User: A loop methionine, flanked by glycine and proline, marks the site on this target, the YtkA-like domain-containing protein from Herpetosiphon.

The target sequence is MLRYTQLILLSLILVSLLGCSRTPSDDPRLNISLEQTPSTMAVQTIVLSISDGATPLENAKVQIEATMTHAGMPSQIVQLEPLGAGKYQANIDFSMLGEWVLIVNVTESNGAVMQRTLPAFNIQ

The starting minibinder, 86 residues long, is SLLEEYEELEEELEDRIEDAQERMQEWFAKSVEYILDRARREGSPAAFRAAVLAIADAGEYYQDNFEAAVEQFEDEFEAEVAALLQ

Predicted complex (target, then binder):
Amino acid sequence: MLRYTQLILLSLILVSLLGCSRTPSDDPRLNISLEQTPSTMAVQTIVLSISDGATPLENAKVQIEATMTHAGMPSQIVQLEPLGAGKYQANIDFSMLGEWVLIVNVTESNGAVMQRTLPAFNIQ
Amino acid sequence: SLLEEYEELEEELEDRIEDAQERMQEWFAKSVEYILDRARREGSPAAFRAAVLAIADAGEYYQDNFEAAVEQFEDEFEAEVAALLQ
């Protein structure tokens, strides 16, 4: 009967519309903390601690996009090196006074991706 | 000597100002490249007019940031000289 054909087509259309998100979203399961908030105009070492509950997140690919909140400012995109125990490290050049933000992208070994914007801070 | 210590502080101030100028120039050049790359991708005349304005705004922001940094370095130098003279 044509009714089943129409229902199948409507279901396929609805599934297509529902499966649209392709941008990484936050995953509240992960705790992400910045060990030391940068404060000086210098190249500084950034260390993130990432955990799934109380369990350190191991073997993830961690990327930071560092940028200023002022319009027209380029991003620095850096990959963090694992230190073990859920810690990840990189050097970032905070070469400008003003408000900065770090956007953290985490890709787990199973392919799960997430993005979190950390609280803004000032370089003085 | 006191004169030698003062001269060392003065040289440090000059070095900090020079370093800040070089970093600000480098970042401004990166901002220009970033803004122009975005305009090229859009490709419209309106995108290039907006890019000119964004570059001017970035230049003013970098100049203001450099002036604020220099003022901070000069204030710190004055405090160091005051401490030296006590």

How are its variants judged?

Model: Each is compared with the template, the best design so far. All structures and outcomes are computed, not measured in an experiment.

User: The first trial makes W27I in binder helix 1 and N65F in helix 2. What do the old residues touch, and does the pair favour or disfavour binding?

Model: The starting design cannot be placed reliably on the target, so its contacts are unknown. The pair is predicted to disfavour binding. The variant's placement is also uncertain, leaving no structural explanation.

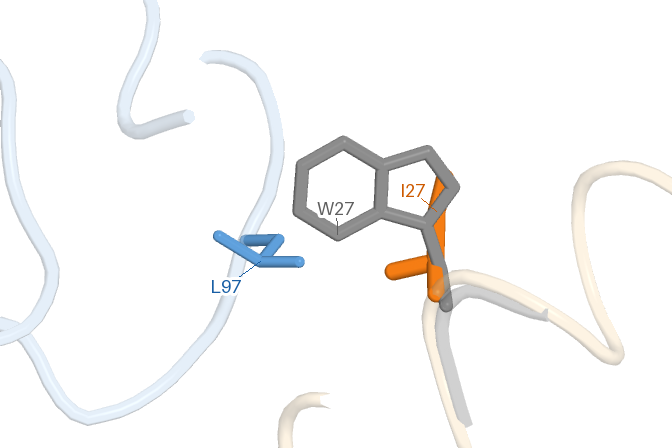
W27I is shown by target L97, with the old binder laid onto the new pose, the old side chain gray, the new orange and the target blue. Here and below, any dashes link polar atoms that lie close in one sampled model; the text counts only contacts that most of the models share.

User: Is the variant with M24Y in helix 1 and Y61F in helix 2 a weaker or stronger partner?

Model: Apparently neither, by prediction, so the template stays. Adding a ring at one position and removing a hydroxyl at the other yields no dependable pose.

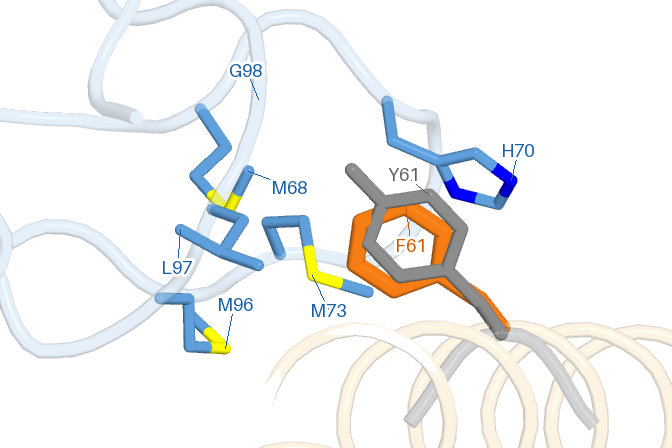
Y61F is shown with target M68, H70, M73 and M96.

User: Tighter or looser binding after R23V, which removes a positive charge from helix 1?

Model: Neither, really, as modelled, and it is not kept. V23 has no consistent contact with the target, which may be why it matters little.

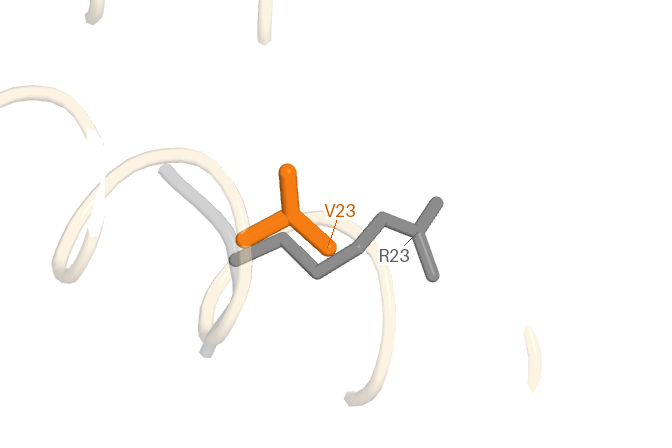
R23V is shown with the old binder overlaid on the new pose and no target residue in range.

User: Comment on M24Q with A58G, one in each helix.

Model: They are predicted to disfavour binding. No trustworthy contacts emerge, though glycine tends to destabilise helices and glutamine is less hydrophobic than methionine, so either could contribute.

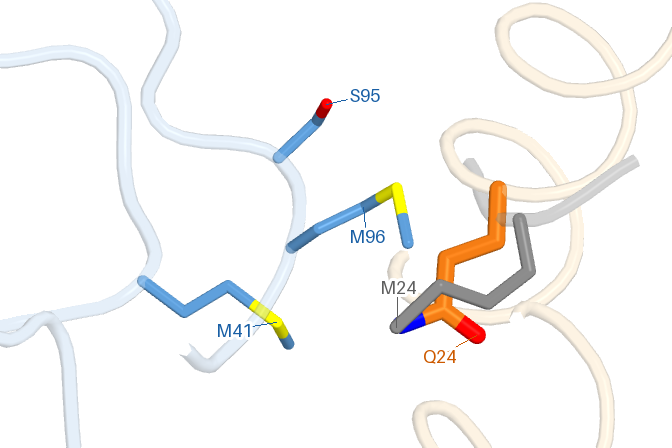
M24Q is shown with target M41, S95 and M96.

User: Do K30L and S31Q, neighbours in helix 1, make a weaker or stronger partner?

Model: Weaker, the prediction suggests. Where the new leucine and glutamine meet the target is unresolved, and so is the cause.

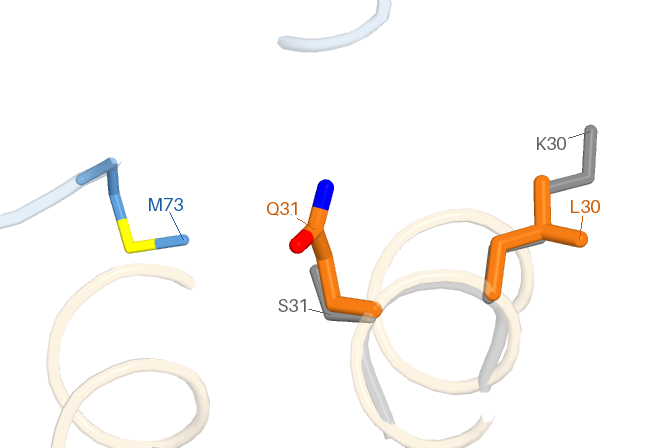
S31Q and K30L are shown by target M73, with the old binder superimposed on the new pose.

User: Tighter or looser after R23S in helix 1 and D57N in helix 2?

Model: Looser, as computed. Each edit removes a charge, but without a settled pose neither can be tied to a lost interaction.

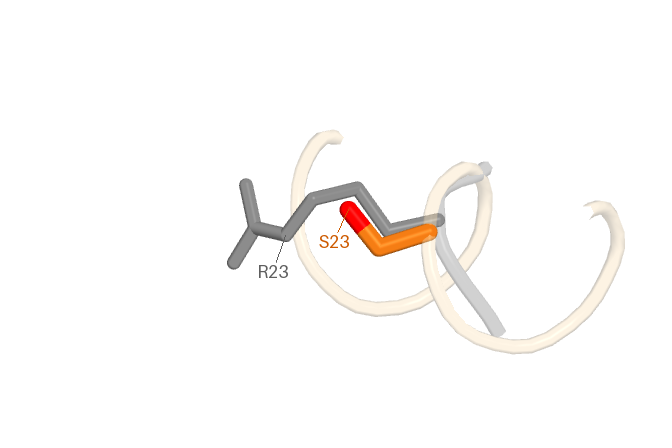
R23S is shown with the old binder laid onto the new pose and no target residue near enough to draw.

User: Does S31N in helix 1, with Y62L in helix 2, favour binding?

Model: It disfavours predicted binding. A small polar residue grows and an aromatic ring goes, but the complex is too uncertain to say which matters.

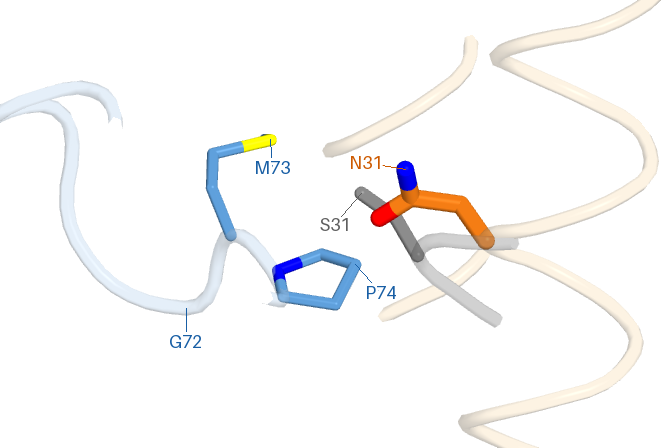
S31N is shown with target G72, M73 and P74.

User: Is the variant with K30M and N65S, one in each helix, weaker or stronger?

Model: Weaker, it appears from the modelling. It loses a charge and shortens a polar side chain, with no reliable contacts to explain the decline.

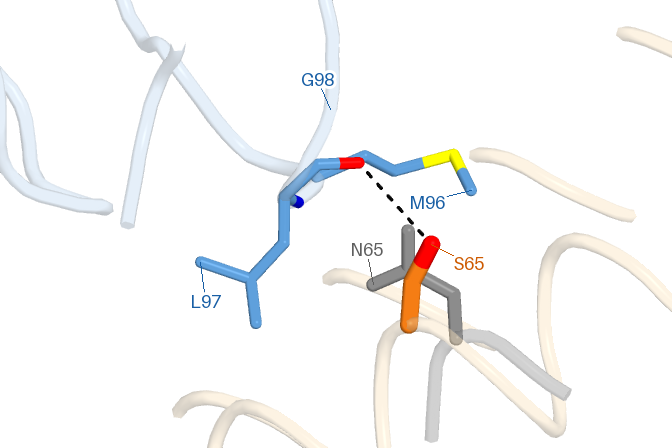
N65S is shown with target M96, L97 and G98.

User: Tighter or looser after M24Y alone?

Model: Looser, by prediction, and still without a clear placement. Since M24Y with Y61F comes out about level, Y61F may offset a cost of the bulky tyrosine at position 24.

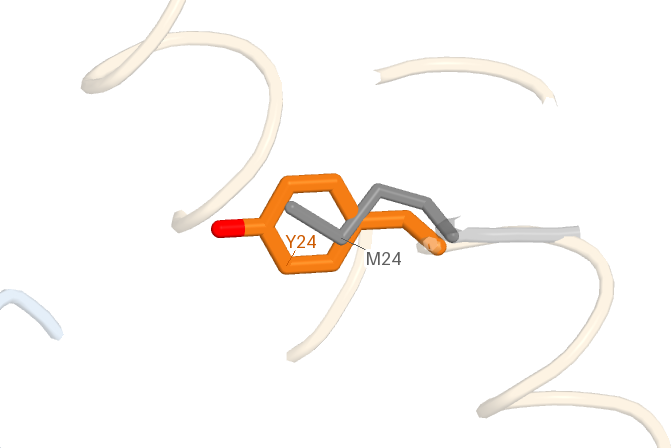
M24Y is shown with the old binder overlaid on the new pose and no target residue nearby.

User: How do S31Y in helix 1 and A68L in helix 2 affect binding?

Model: They are expected to disfavour it. Both enlarge small side chains, so crowding is possible, though no dependable structure supports that guess.

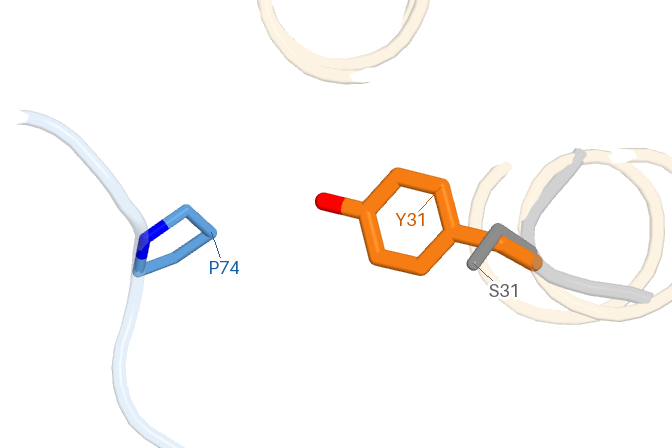
S31Y is shown by target P74, with the old binder superimposed on the new pose.

User: Do A58T and Y62W, a turn apart in helix 2, give a weaker or stronger partner?

Model: A weaker one, as modelled, so the starting design remains the template. Both add bulk to one helix face, but their contacts cannot be established.

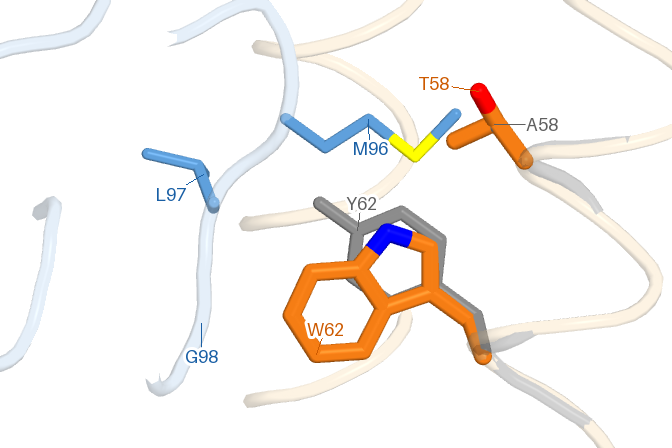
Y62W and A58T are shown by target M96, L97 and G98, with the old binder laid onto the new pose.

User: Tighter or looser after A20H, which replaces a helix 1 alanine whose contacts are unknown?

Model: Far tighter, by prediction, and this becomes the template. The binder now has a defined pose, with H20 just grazing target M41 and S95. Such light contact hardly explains so large a gain. Perhaps the ring, able to sit beside both nonpolar and polar groups, helps settle one orientation.

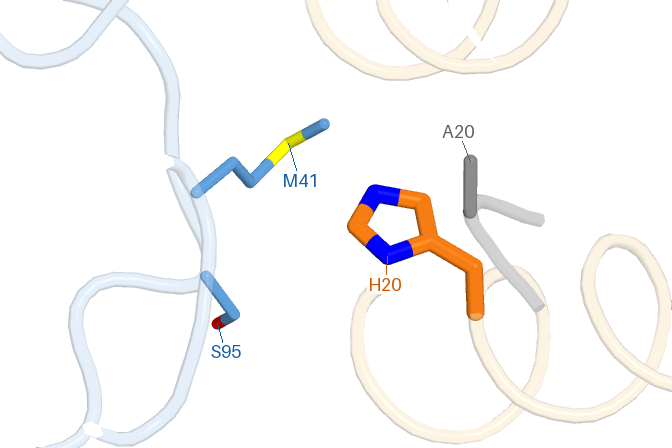
A20H is shown with target M41 and S95.

User: In helix 2, A54 has no lasting target contact, while Y61 rests against target M68, H70, M73 and M96. Do A54E and Y61F favour or disfavour binding?

Model: They favour predicted binding, and both join the template. E54 hydrogen-bonds to the backbone of target G72, while F61 lies against target M68, H70 and M73. Glutamate plausibly reaches a loop that alanine cannot, and a ring without a hydroxyl may suit the methionine-rich surface. This trial does not separate their shares.

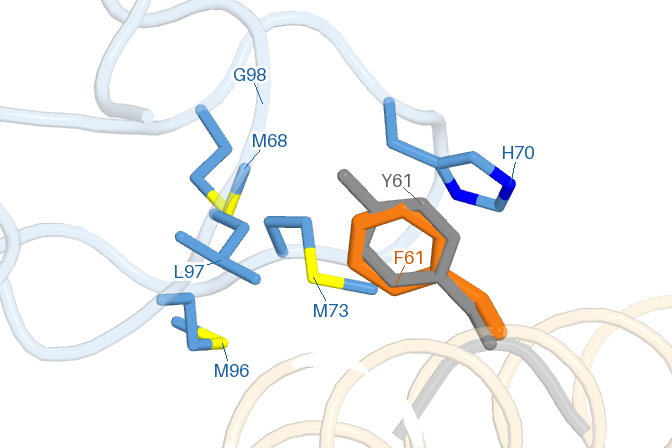
Y61F is shown among target M68, H70, M73, M96 and L97.

User: I35 in helix 1 sits against target G72, and D57 in helix 2 brushes target H70. Is the variant with I35K and D57T weaker or stronger?

Model: Much weaker, it appears from the prediction, and the pose is no longer reliable. Lysine puts a charge where a hydrophobic side chain covers the loop, and threonine is a poor helix former. Either could be responsible.

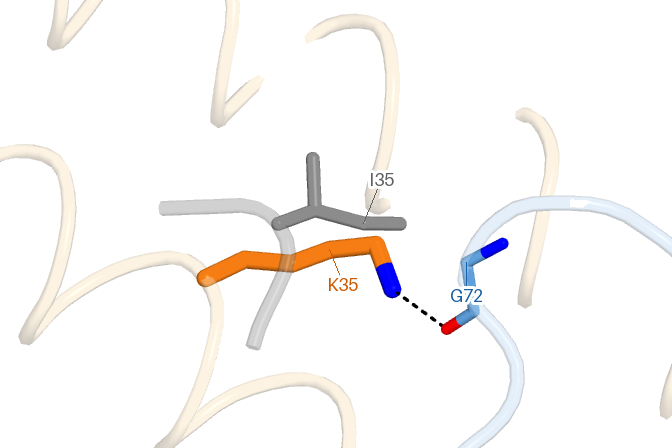
I35K is shown with target G72.

User: Y34 in helix 1 leans on target G72, whose backbone bonds to binder E54. Tighter or looser after Y34Q with E54D?

Model: Neither, really, as computed, so the template stays. Q34 only skims target G72, M73 and P74, the shorter D54 holds no regular contact, and binder I35 loses its contact with G72. These losses do not explain the level result, but they suggest that the E54 hydrogen bond is dispensable.

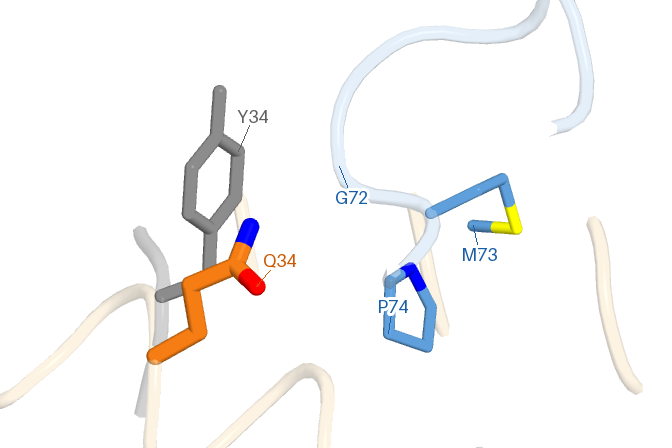
Y34Q is shown with target G72, M73 and P74.

User: Binder R23 forms a salt bridge with target D93. Does R23E favour or disfavour binding?

Model: It is predicted to do neither and is not kept. E23 brings its negative charge close to that of target D93, but also rests against target S95. That contact may offset the repulsion, or water may screen the charges enough that the bridge contributes little.

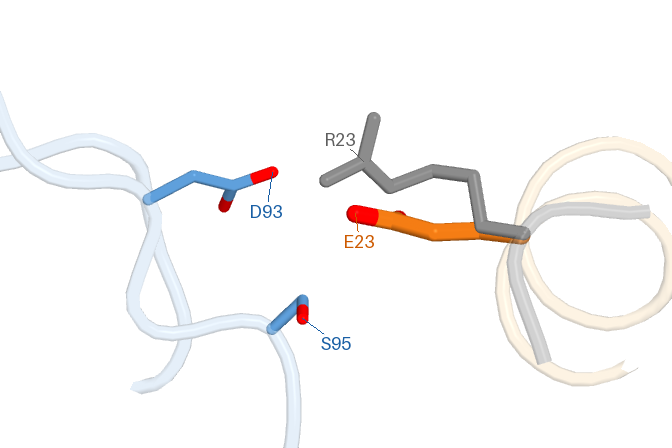
R23E is shown with target D93 and S95.

User: In helix 2, E54 bonds to the target's G72 backbone and D57 lightly meets target H70. Do E54F and D57F make a weaker or stronger partner?

Model: A far weaker one, as modelled. Neither ring finds a stable contact. Binder S31 also loses its hydrogen bond to the G72 backbone, while binder I35 and K30 come away from target G72 and P74, respectively. Since the E54 bond can go at little cost, the likelier cause is bulky rings disturbing the fit around this loop, or the loss of D57.

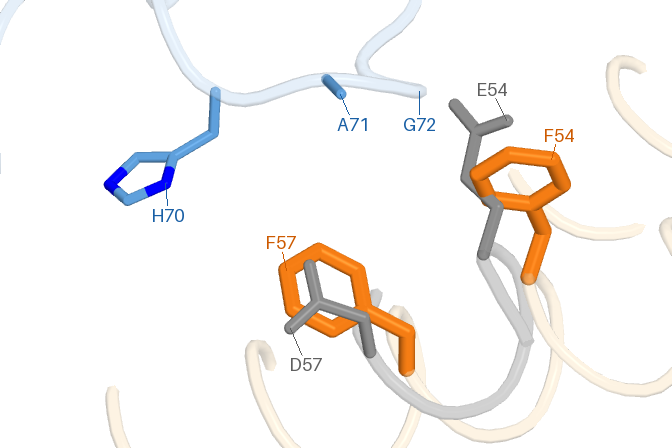
E54F and D57F are shown with target H70, A71 and G72.

User: Binder R23 pairs with target D93, and binder Y62 lies against target M73 and M96. Tighter or looser after R23K with Y62I?

Model: Much tighter, by prediction, and both enter the template. K23 keeps the salt bridge, and I62 touches only M73. Binder W27 gains target M73 and W100 while leaving Q76, binder Y34 gains M73, and binder K30 leaves target P74. The smaller isoleucine may let helix 1 close around M73. The tolerance of position 23 to other single edits fits that reading, but neither edit is tested alone.

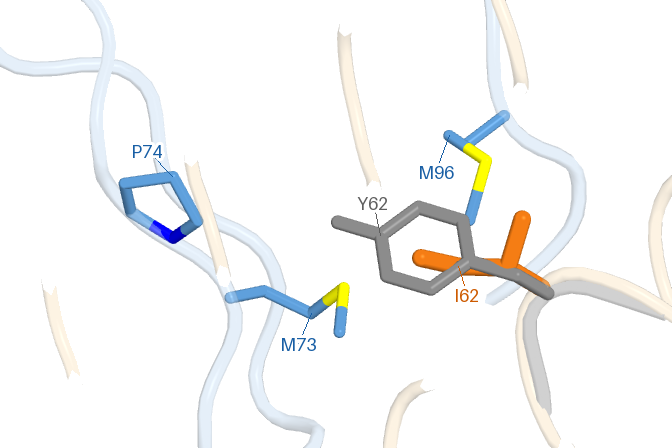
Y62I is shown with target M73, P74 and M96.

User: F61 in helix 2 now nestles against target M68, H70, M73 and M96. Does F61L favour or disfavour binding?

Model: It strongly disfavours predicted binding and is dropped. L61 keeps target H70, M73 and M96 but loses M68. Hydrophobicity alone seems insufficient: the flat ring probably supplies reach and favourable contact with methionine sulfur that leucine cannot match.

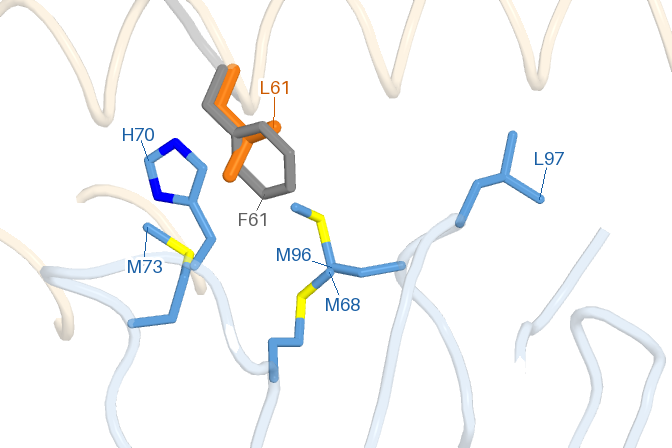
F61L is shown with target M68, H70, M73 and M96.

User: Which design is best overall?

Model: The one carrying A20H, R23K, A54E, Y61F and Y62I. It has a confidently modelled interface and is predicted to bind far better than the start.

Its sequence is SLLEEYEELEEELEDRIEDHQEKMQEWFAKSVEYILDRARREGSPAAFRAAVLEIADAGEFIQDNFEAAVEQFEDEFEAEVAALLQ

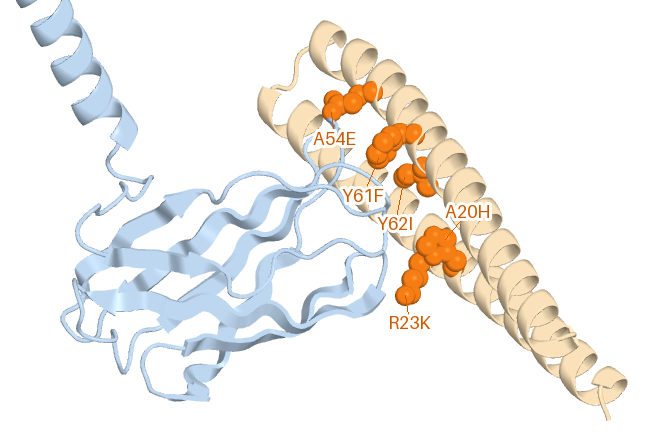
The whole final complex is shown with the target pale blue, the binder pale orange and the side chains that differ from the start as orange spheres.

User: What does this target want from a binder?

Model: The predictions favour a close hydrophobic fit around its methionines. Binder W27, Y34, F61 and I62 surround target M73, while binder M24, W27, F61 and N65 meet target M96. Binder H20, A69 and F73 cover target M41. Single edits support histidine over alanine at 20 and phenylalanine over leucine at 61. Isoleucine at 62 and lysine at 23 are supported as a pair.

Polar contacts accompany this core. Binder S31 and E54 bond to the target's G72 backbone, binder N65 to its L97 backbone, and binder W27 to its S95. The E54 bond and the salt bridge to target D93 each appear expendable.

The predictions argue against leucine at binder position 61 and, in the starting design, tyrosine at 24. Less certainly, because those edits come in pairs, they discourage enlarging S31, putting lysine at 35, or replacing W27, D57, A58 or N65.